Minibinder variants against an alphaproteobacterial SCP2 domain-containing protein

The binder covered a mostly helical surface of an SCP2 domain-containing protein from Alphaproteobacteria, where methionines and a phenylalanine formed a nonpolar patch bordered by polar side chains. All structures and binding outcomes described here were computed, and none was measured.

Target sequence: MEALAEKIKTKVAETGFDNSVKLNCGSDGVITINGSSVSTQDGPADCTISLSKDDLESMIAGELSPTAAFMQGKLKVEGDMSVAMQLSQIL

Starting binder, 91 residues: MSPRERRRKLKLLRIVDNHLRELAREMGGLPDPRRRVLNIADDLRAIVESGEFDEIGARRNLAKIEKLAKEVEPGYAEALEKGMEVVRMAL

A model of the two together, with the target as the first chain:
């Protein structure tokens, strides 16, 4: 999770992000994004996206598009959908 | 409408514009639904680029997305419905 958090931090810093998102990979851990801050500590967020760690890795590597992940039911979104969609467009 | 609220509404339409173009890439083997998705994305982009929130245009395009979602396979329909959710947040 730490290596993924660092990659996400780079992408968020390039574009900027105004909201908060939690990426919930279940027993593999969480990544909390709050504005430009990215950590592996759990916390409150405007939106929680639940997915497997493998799918998160594939998305970060550019091997799985976020839209394809949505279509395949690999993402469960709780909270503000516009925030989830905005984050996916950064990644 | 305040300038802040107008910028918020236009940002939401920008997010949908981007989402629809990513969806169109997934429709590579479906030229007719793909063209319709891209036409909707173009209309939303035109609203964003005008700098004014055209509510009538946004509602017209929401209706186009809704109609298309009833005509495509479930995966594509789900992606269109997520876009509809975000357009509704701007209204």
């Amino acid at each position: 999770m730490e290596a993924l958090a660092e990659k996400i931090k780079t992408k968020v810093a390039e574009t900027g992000f105004d909201n908060s998102v939690k990426l919930n990979c279940g027993s593999d851990g969480v990544i909390t994004i709050n504005g430009s801050s990215v950590s592996t500590q759990d916390g409150p967020a405007d939106c929680t996206i639940s997915l497997s760690k493998d799918d998160l890795e594939s998305m970060i590597a550019g091997e799985l598009s976020p839209t394809a992940a949505f279509m395949q039911g690999k993402l469960k979104v709780e909270g503000d959908m516009s925030v989830a969609m905005q984050l996916s467009q950064i990644l | 409408m305040s300038p802040r609220e107008r910028r918020r509404k236009l940002k939401l339409l920008r997010i949908v514009d981007n989402h629809l173009r990513e969806l169109a890439r997934e429709m590579g083997g479906l030229p007719d639904p793909r063209r319709r998705v891209l036409n909707i994305a173009d209309d939303l982009r035109a609203i964003v680029e005008s700098g004014e929130f055209d509510e009538i245009g946004a509602r017209r395009n929401l209706a186009k997305i809704e109609k298309l979602a009833k005509e495509v396979e479930p995966g594509y329909a789900e992606a269109l419905e997520k876009g509809m959710e975000v357009v509704r947040m701007a209204l």

The starting binder met the target with helices 1 and 4. On helix 1, K11 formed a salt bridge with target D18, while I15, N18 and H19 lay along the target helix bearing M85, Q86 and Q89. Binder E22, L23 and E26 faced the stretch containing target S65, T67 and M71. On helix 4, Y76 touched target M71, and K82, E85, V86 and M89 together covered target F70, M81, S82 and M85.

Every swap below was made in the binder. Each trial was built on the best design so far, called the reference, and compared with it.

Trial 1. E78A, on helix 4, came out about level in the prediction. The glutamate had only grazed target F70, whereas alanine settled against it. Elsewhere, binder L23 shifted from target T67 to M71, and binder E22 lost its hydrogen bond to T67. Gains and losses may have cancelled, and the starting design remained the reference.

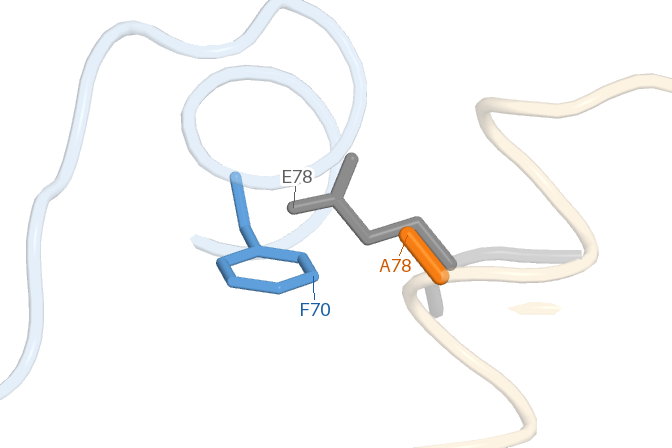
E78A beside target F70, with the old side chain in gray, the new one in orange and the target in blue. Dashes in these pictures mark polar contacts in a single prediction; only those that persist from model to model count as bonds in the text.

Trial 2. E22L+E26L, both on helix 1, was computed to be strongly unfavorable. E22 had hydrogen-bonded to target T67, and E26 had hydrogen-bonded to target S65 while resting against M71. Leucine cannot bond to either hydroxyl, which may explain why the variant had no reliable placement on the target. The cost could not be divided between the swaps, and neither was kept.

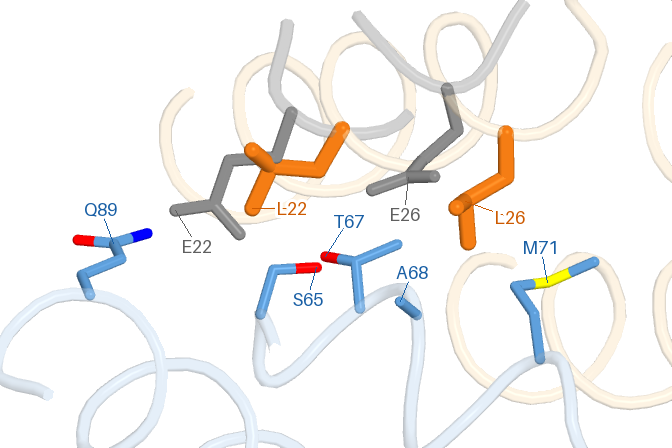
E22L+E26L with target S65, T67, A68, M71 and Q89.

Trial 3. With H19S, the design fell far behind in the prediction. The histidine, on helix 1, had lain against target M85, and the variant could not be positioned with confidence. Serine is much smaller and probably could not replace the surface that the ring offered the methionine. H19 stayed.

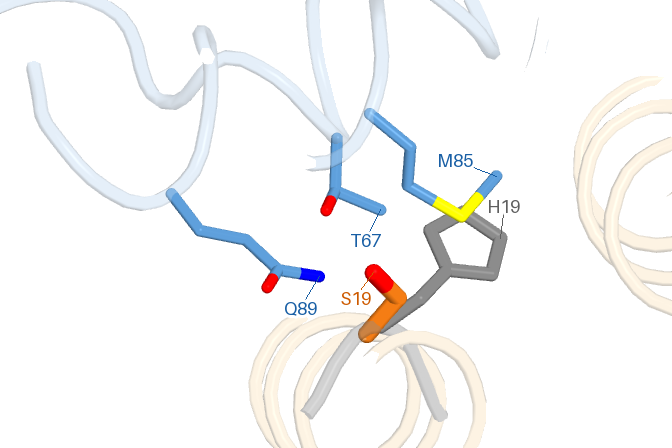
H19S laid onto the reference pose, near target T67, M85 and Q89.

Trial 4. E26M also came out far behind in the prediction and was dropped. No dependable bound arrangement emerged. Methionine could in principle preserve the glutamate's contact with target M71, but it is a poor substitute for a carboxylate as a partner for the hydroxyl of S65. This suggested that the polar end of E26 mattered, and that its loss might have been enough to account for trial 2.

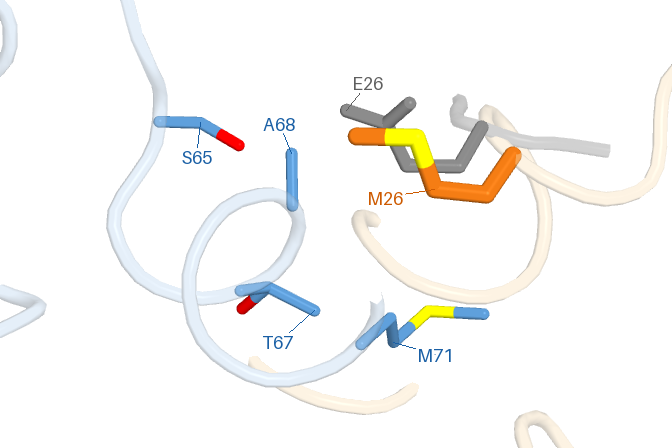
E26M among target S65, T67, A68 and M71.

Trial 5. The helix 4 swap E85V was computed to be highly unfavorable, so E85 was retained. The glutamate had leaned on target M81, while the variant's position on the target was uncertain. Although valine is more hydrophobic, it is shorter and branches close to the backbone. It may have lacked the reach for M81 or sat less comfortably in the helix.

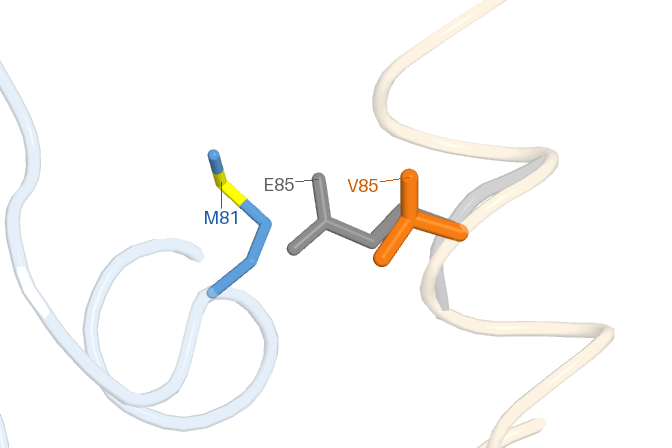
E85V superimposed on the reference pose, beside target M81.

Trial 6. E78R came out ahead in the prediction and became the reference. Where glutamate had merely brushed target F70, arginine made a hydrogen bond to the backbone of target M71. Binder L23 also gained contact with M71, while binder K82 lost contact with F70. Arginine is long and can donate a hydrogen bond to a backbone carbonyl, which plausibly explains a gain that alanine had not delivered.

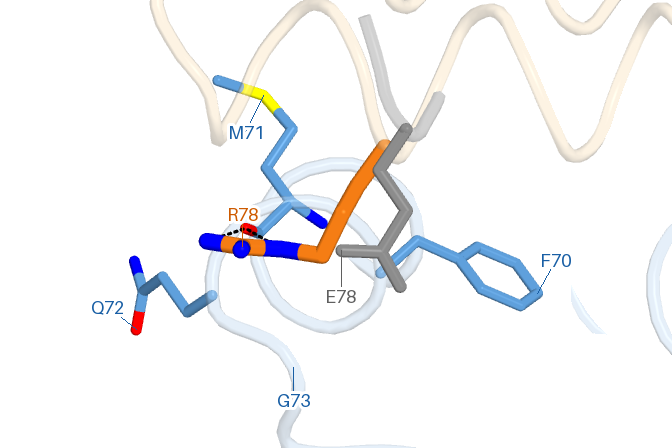
E78R with target F70, M71, Q72 and G73.

Trial 7. N39D was computed to be roughly neutral and was not carried forward. The position lay on helix 2, and neither asparagine nor aspartate kept up a contact with the target. An added negative charge away from the binding face apparently mattered little.

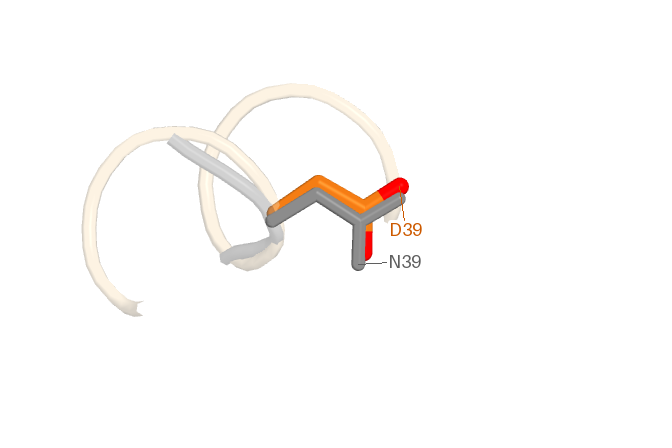
N39D, with no target residue near enough to be drawn.

Trial 8. K11Y put the design far behind in the prediction. The lysine, on helix 1, had paired its positive charge with D18 in a target loop. Tyrosine cannot form that salt bridge, and the variant yielded no trustworthy model of the complex. Loss of the charge pair was the simplest explanation, although the bulky ring may have contributed. The reference kept K11.

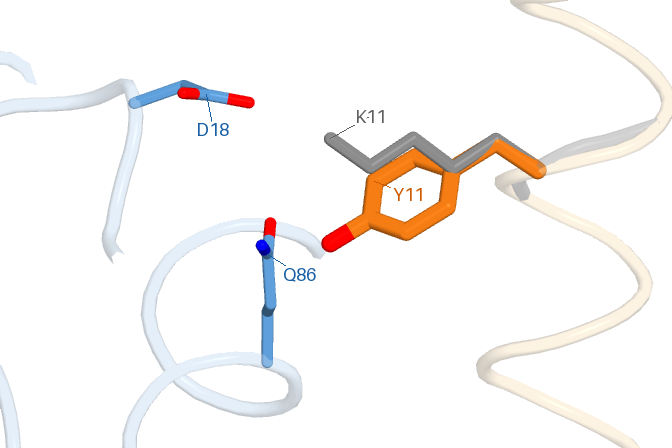
K11Y laid onto the reference pose, with target D18 and Q86.

Trial 9. E22A was computed to be favorable and joined E78R in the reference. By this stage the helix 1 glutamate rested against target T67 without the hydrogen bond seen at the start, and alanine hardly reached T67. The contacts alone did not explain the gain. Alanine may have steadied the helix, or spared the cost of stripping water from a poorly paired charge. The result also made E26L the likelier cause of the loss in trial 2, though leucine at 22 had not been tested alone.

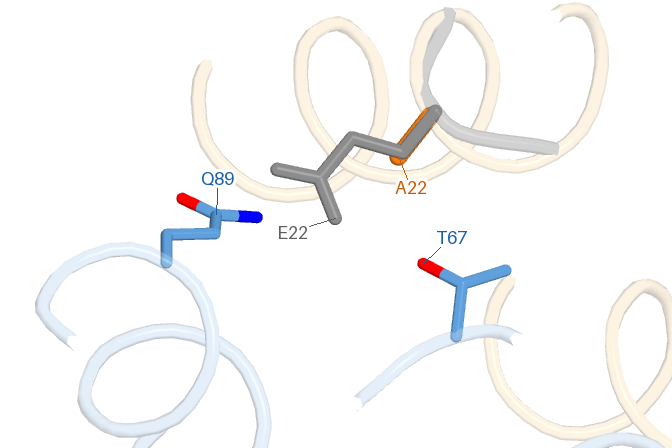
E22A near target T67 and Q89.

Trial 10. E85Q left the prediction essentially unchanged, and the reference kept its glutamate. Glutamine lay against target M81 just as glutamate had. Set beside the large loss with valine, this suggested that position 85 depended on a long, helix-compatible side chain and had little need for the negative charge.

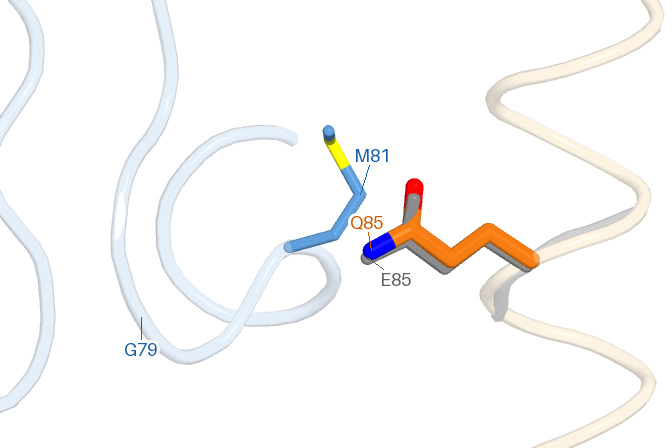
E85Q beside target G79 and M81.

Trial 11. H19L was computed to be strongly unfavorable and was discarded. Leucine might seem a natural partner for target M85, which the histidine had touched, yet no convincing bound position was found. With both a small polar residue and a larger nonpolar one faring badly, the site appeared to need something particular to histidine, perhaps its flat ring combined with polar nitrogens.

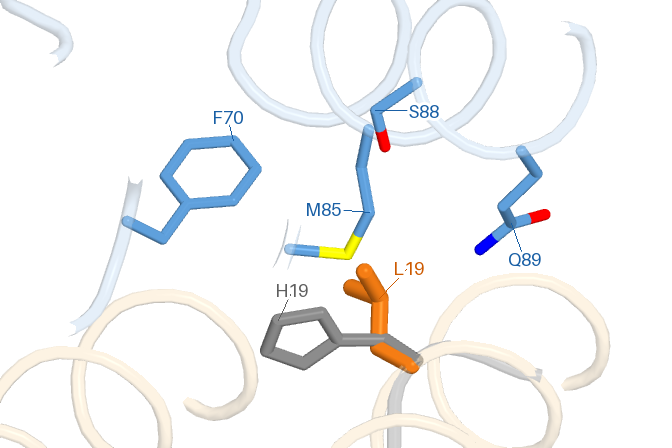
H19L superimposed on the reference pose, among target F70, M85, S88 and Q89.

Trial 12. The pair I15Y+R78L came out far behind in the prediction. On helix 1, I15 had pressed against target M85 and hydrogen-bonded through its backbone to Q89. On helix 4, R78 had bonded to the backbone of target M71. The variant could not be placed reliably. Tyrosine may have crowded the target helix, and leucine could not supply the arginine's bond, but either swap or both could have been responsible. Neither was adopted.

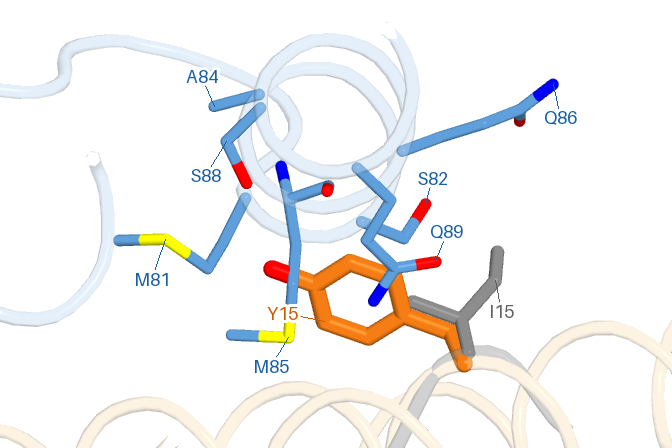
I15Y laid onto the reference pose, with target residues including M85, Q86 and Q89.

Trial 13. A79V+V86L, both on helix 4, was computed to be very unfavorable and was set aside. A79 had made only glancing contact with target M71, while V86 had nestled among target M81, S82 and M85. Both swaps added bulk without adding polarity, and the binding arrangement became uncertain. This face of the helix may have had little spare room, although the trial did not show which position was sensitive.

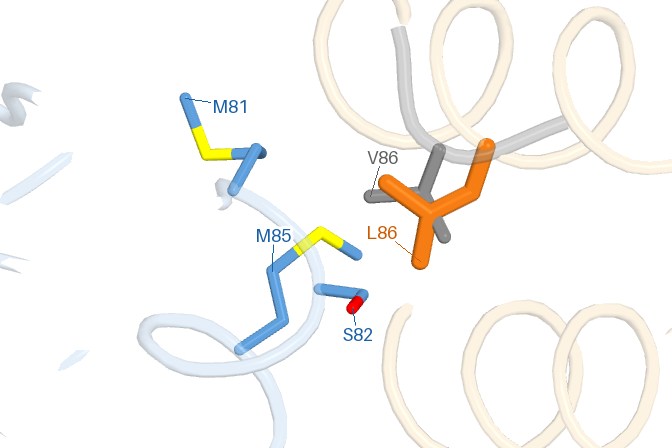
V86L with target M81, S82 and M85.

Trial 14. V86D trailed the reference by a wide margin in the prediction. The valine's contacts with target M81, S82 and M85 gave way to a complex that could not be modelled with confidence. Aspartate is similar in size to valine, so the likely problem was a charge placed between methionines, with little water and no opposite charge to compensate. V86 stayed.

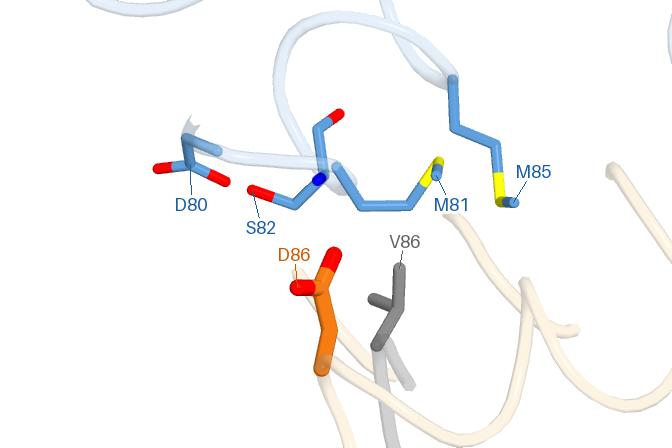
V86D superimposed on the reference pose, near target D80, M81, S82 and M85.

Trial 15. With K82I, the design came out ahead in the prediction, and the swap was carried forward. In the reference, this helix 4 lysine had touched only target M81. Isoleucine kept that contact and added F70 and M85. An uncharged, nonpolar side chain probably suited this patch of aromatic and sulfur-containing residues better than lysine, whose charged tip prefers water.

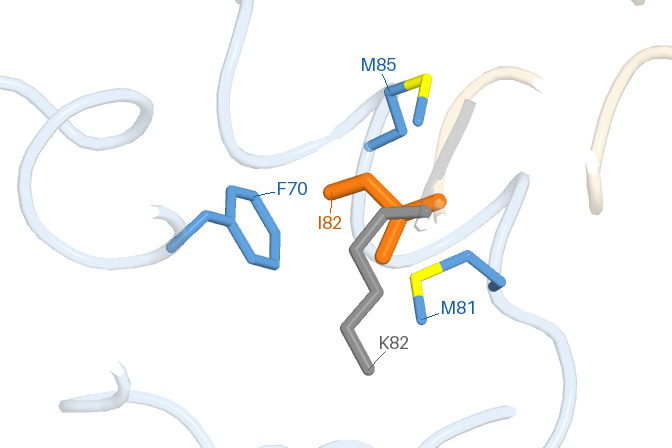
K82I among target F70, M81 and M85.

Trial 16. N18K was computed to make no appreciable difference, and N18 remained. The helix 1 asparagine had both touched target Q89 and hydrogen-bonded to it, whereas lysine kept the contact without the bond. That bond therefore seemed to contribute little, as often happens where water can take a partner's place.

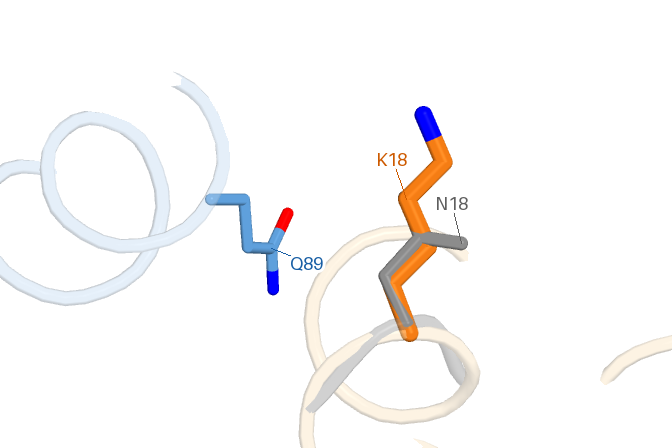
N18K beside target Q89.

Trial 17. L23V+I82A was computed to be favorable, and both swaps entered the reference. On helix 1, valine kept the leucine's contact with target M71 but gave up T67. On helix 4, alanine kept target F70 and M81 but gave up M85. Meanwhile, binder A22 closed up against T67 and binder A79 against M71. Smaller side chains may have let both helices sit nearer the target, though neither swap could be credited alone. Position 82 stayed nonpolar, in keeping with trial 15.

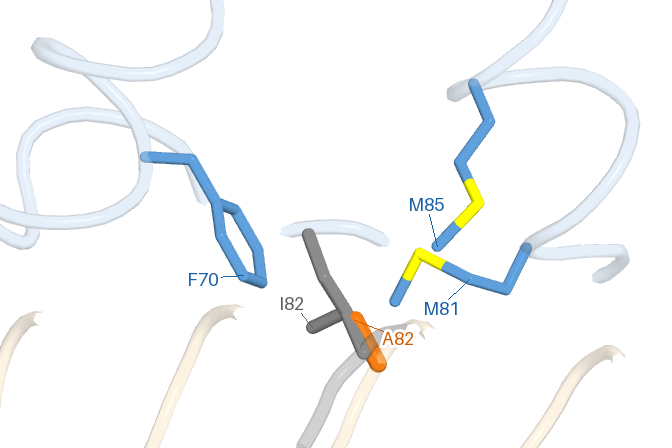
I82A with target F70, M81 and M85.

Trial 18. A79M came out far behind in the prediction and was not kept. Alanine had sat against target M71, and methionine extended from helix 4 to touch T67 and F70 as well. At the same time, binder V23 lost its contact with M71. The long side chain may have wedged into an already close fit and displaced a useful neighbor, so broader contact at one position did not mean a better interface.

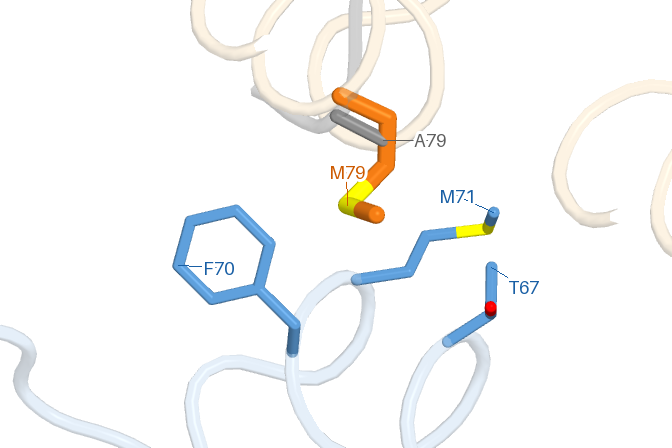
A79M near target T67, F70 and M71.

The best design was the reference established in trial 17, which differed from the start by E22A+L23V+E78R+K82A. It came out far ahead of the starting design in the prediction, and its interface was modelled with confidence.

Final binder: MSPRERRRKLKLLRIVDNHLRAVAREMGGLPDPRRRVLNIADDLRAIVESGEFDEIGARRNLAKIEKLAKEVEPGYARALEAGMEVVRMAL

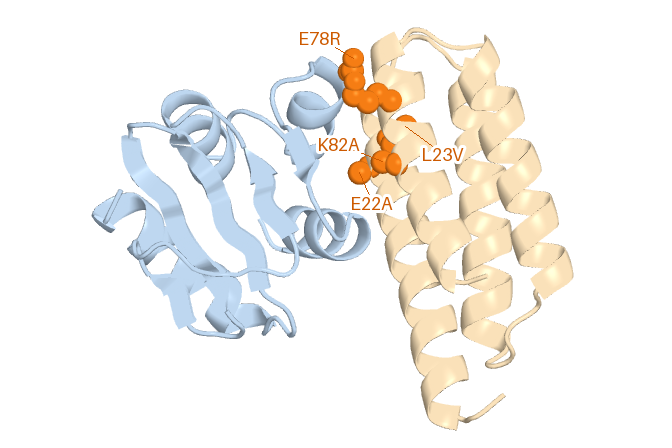
The whole final complex, with the target in pale blue, the binder in pale orange and the side chains that differ from the start as orange spheres.

Against this target, the predictions favored compact nonpolar side chains over the methionine-rich patch. Binder V23 and A79 met target M71, A82 met F70 and M81, V86 met M81, S82 and M85, and A22 sat against T67. Position 19 did best with histidine against target M85, and position 85 accepted a long glutamate or glutamine alongside target M81. Binder I15, Y76 and M89 added contacts with target M85, M71 and S82 respectively, though none was varied alone.

Around that patch, the predictions favored specific polar partners: lysine at 11 for target D18, glutamate at 26 for target S65, and arginine at 78 for the backbone of target M71. Binder positions 18 and 39 tolerated the swaps tried. The changes to avoid, as computed, were replacing K11 or E26 with hydrophobic residues, exchanging H19 for serine or leucine, shortening position 85 to valine, putting a negative charge at 86, and adding bulk at 79, where helix 4 already lay close to the target.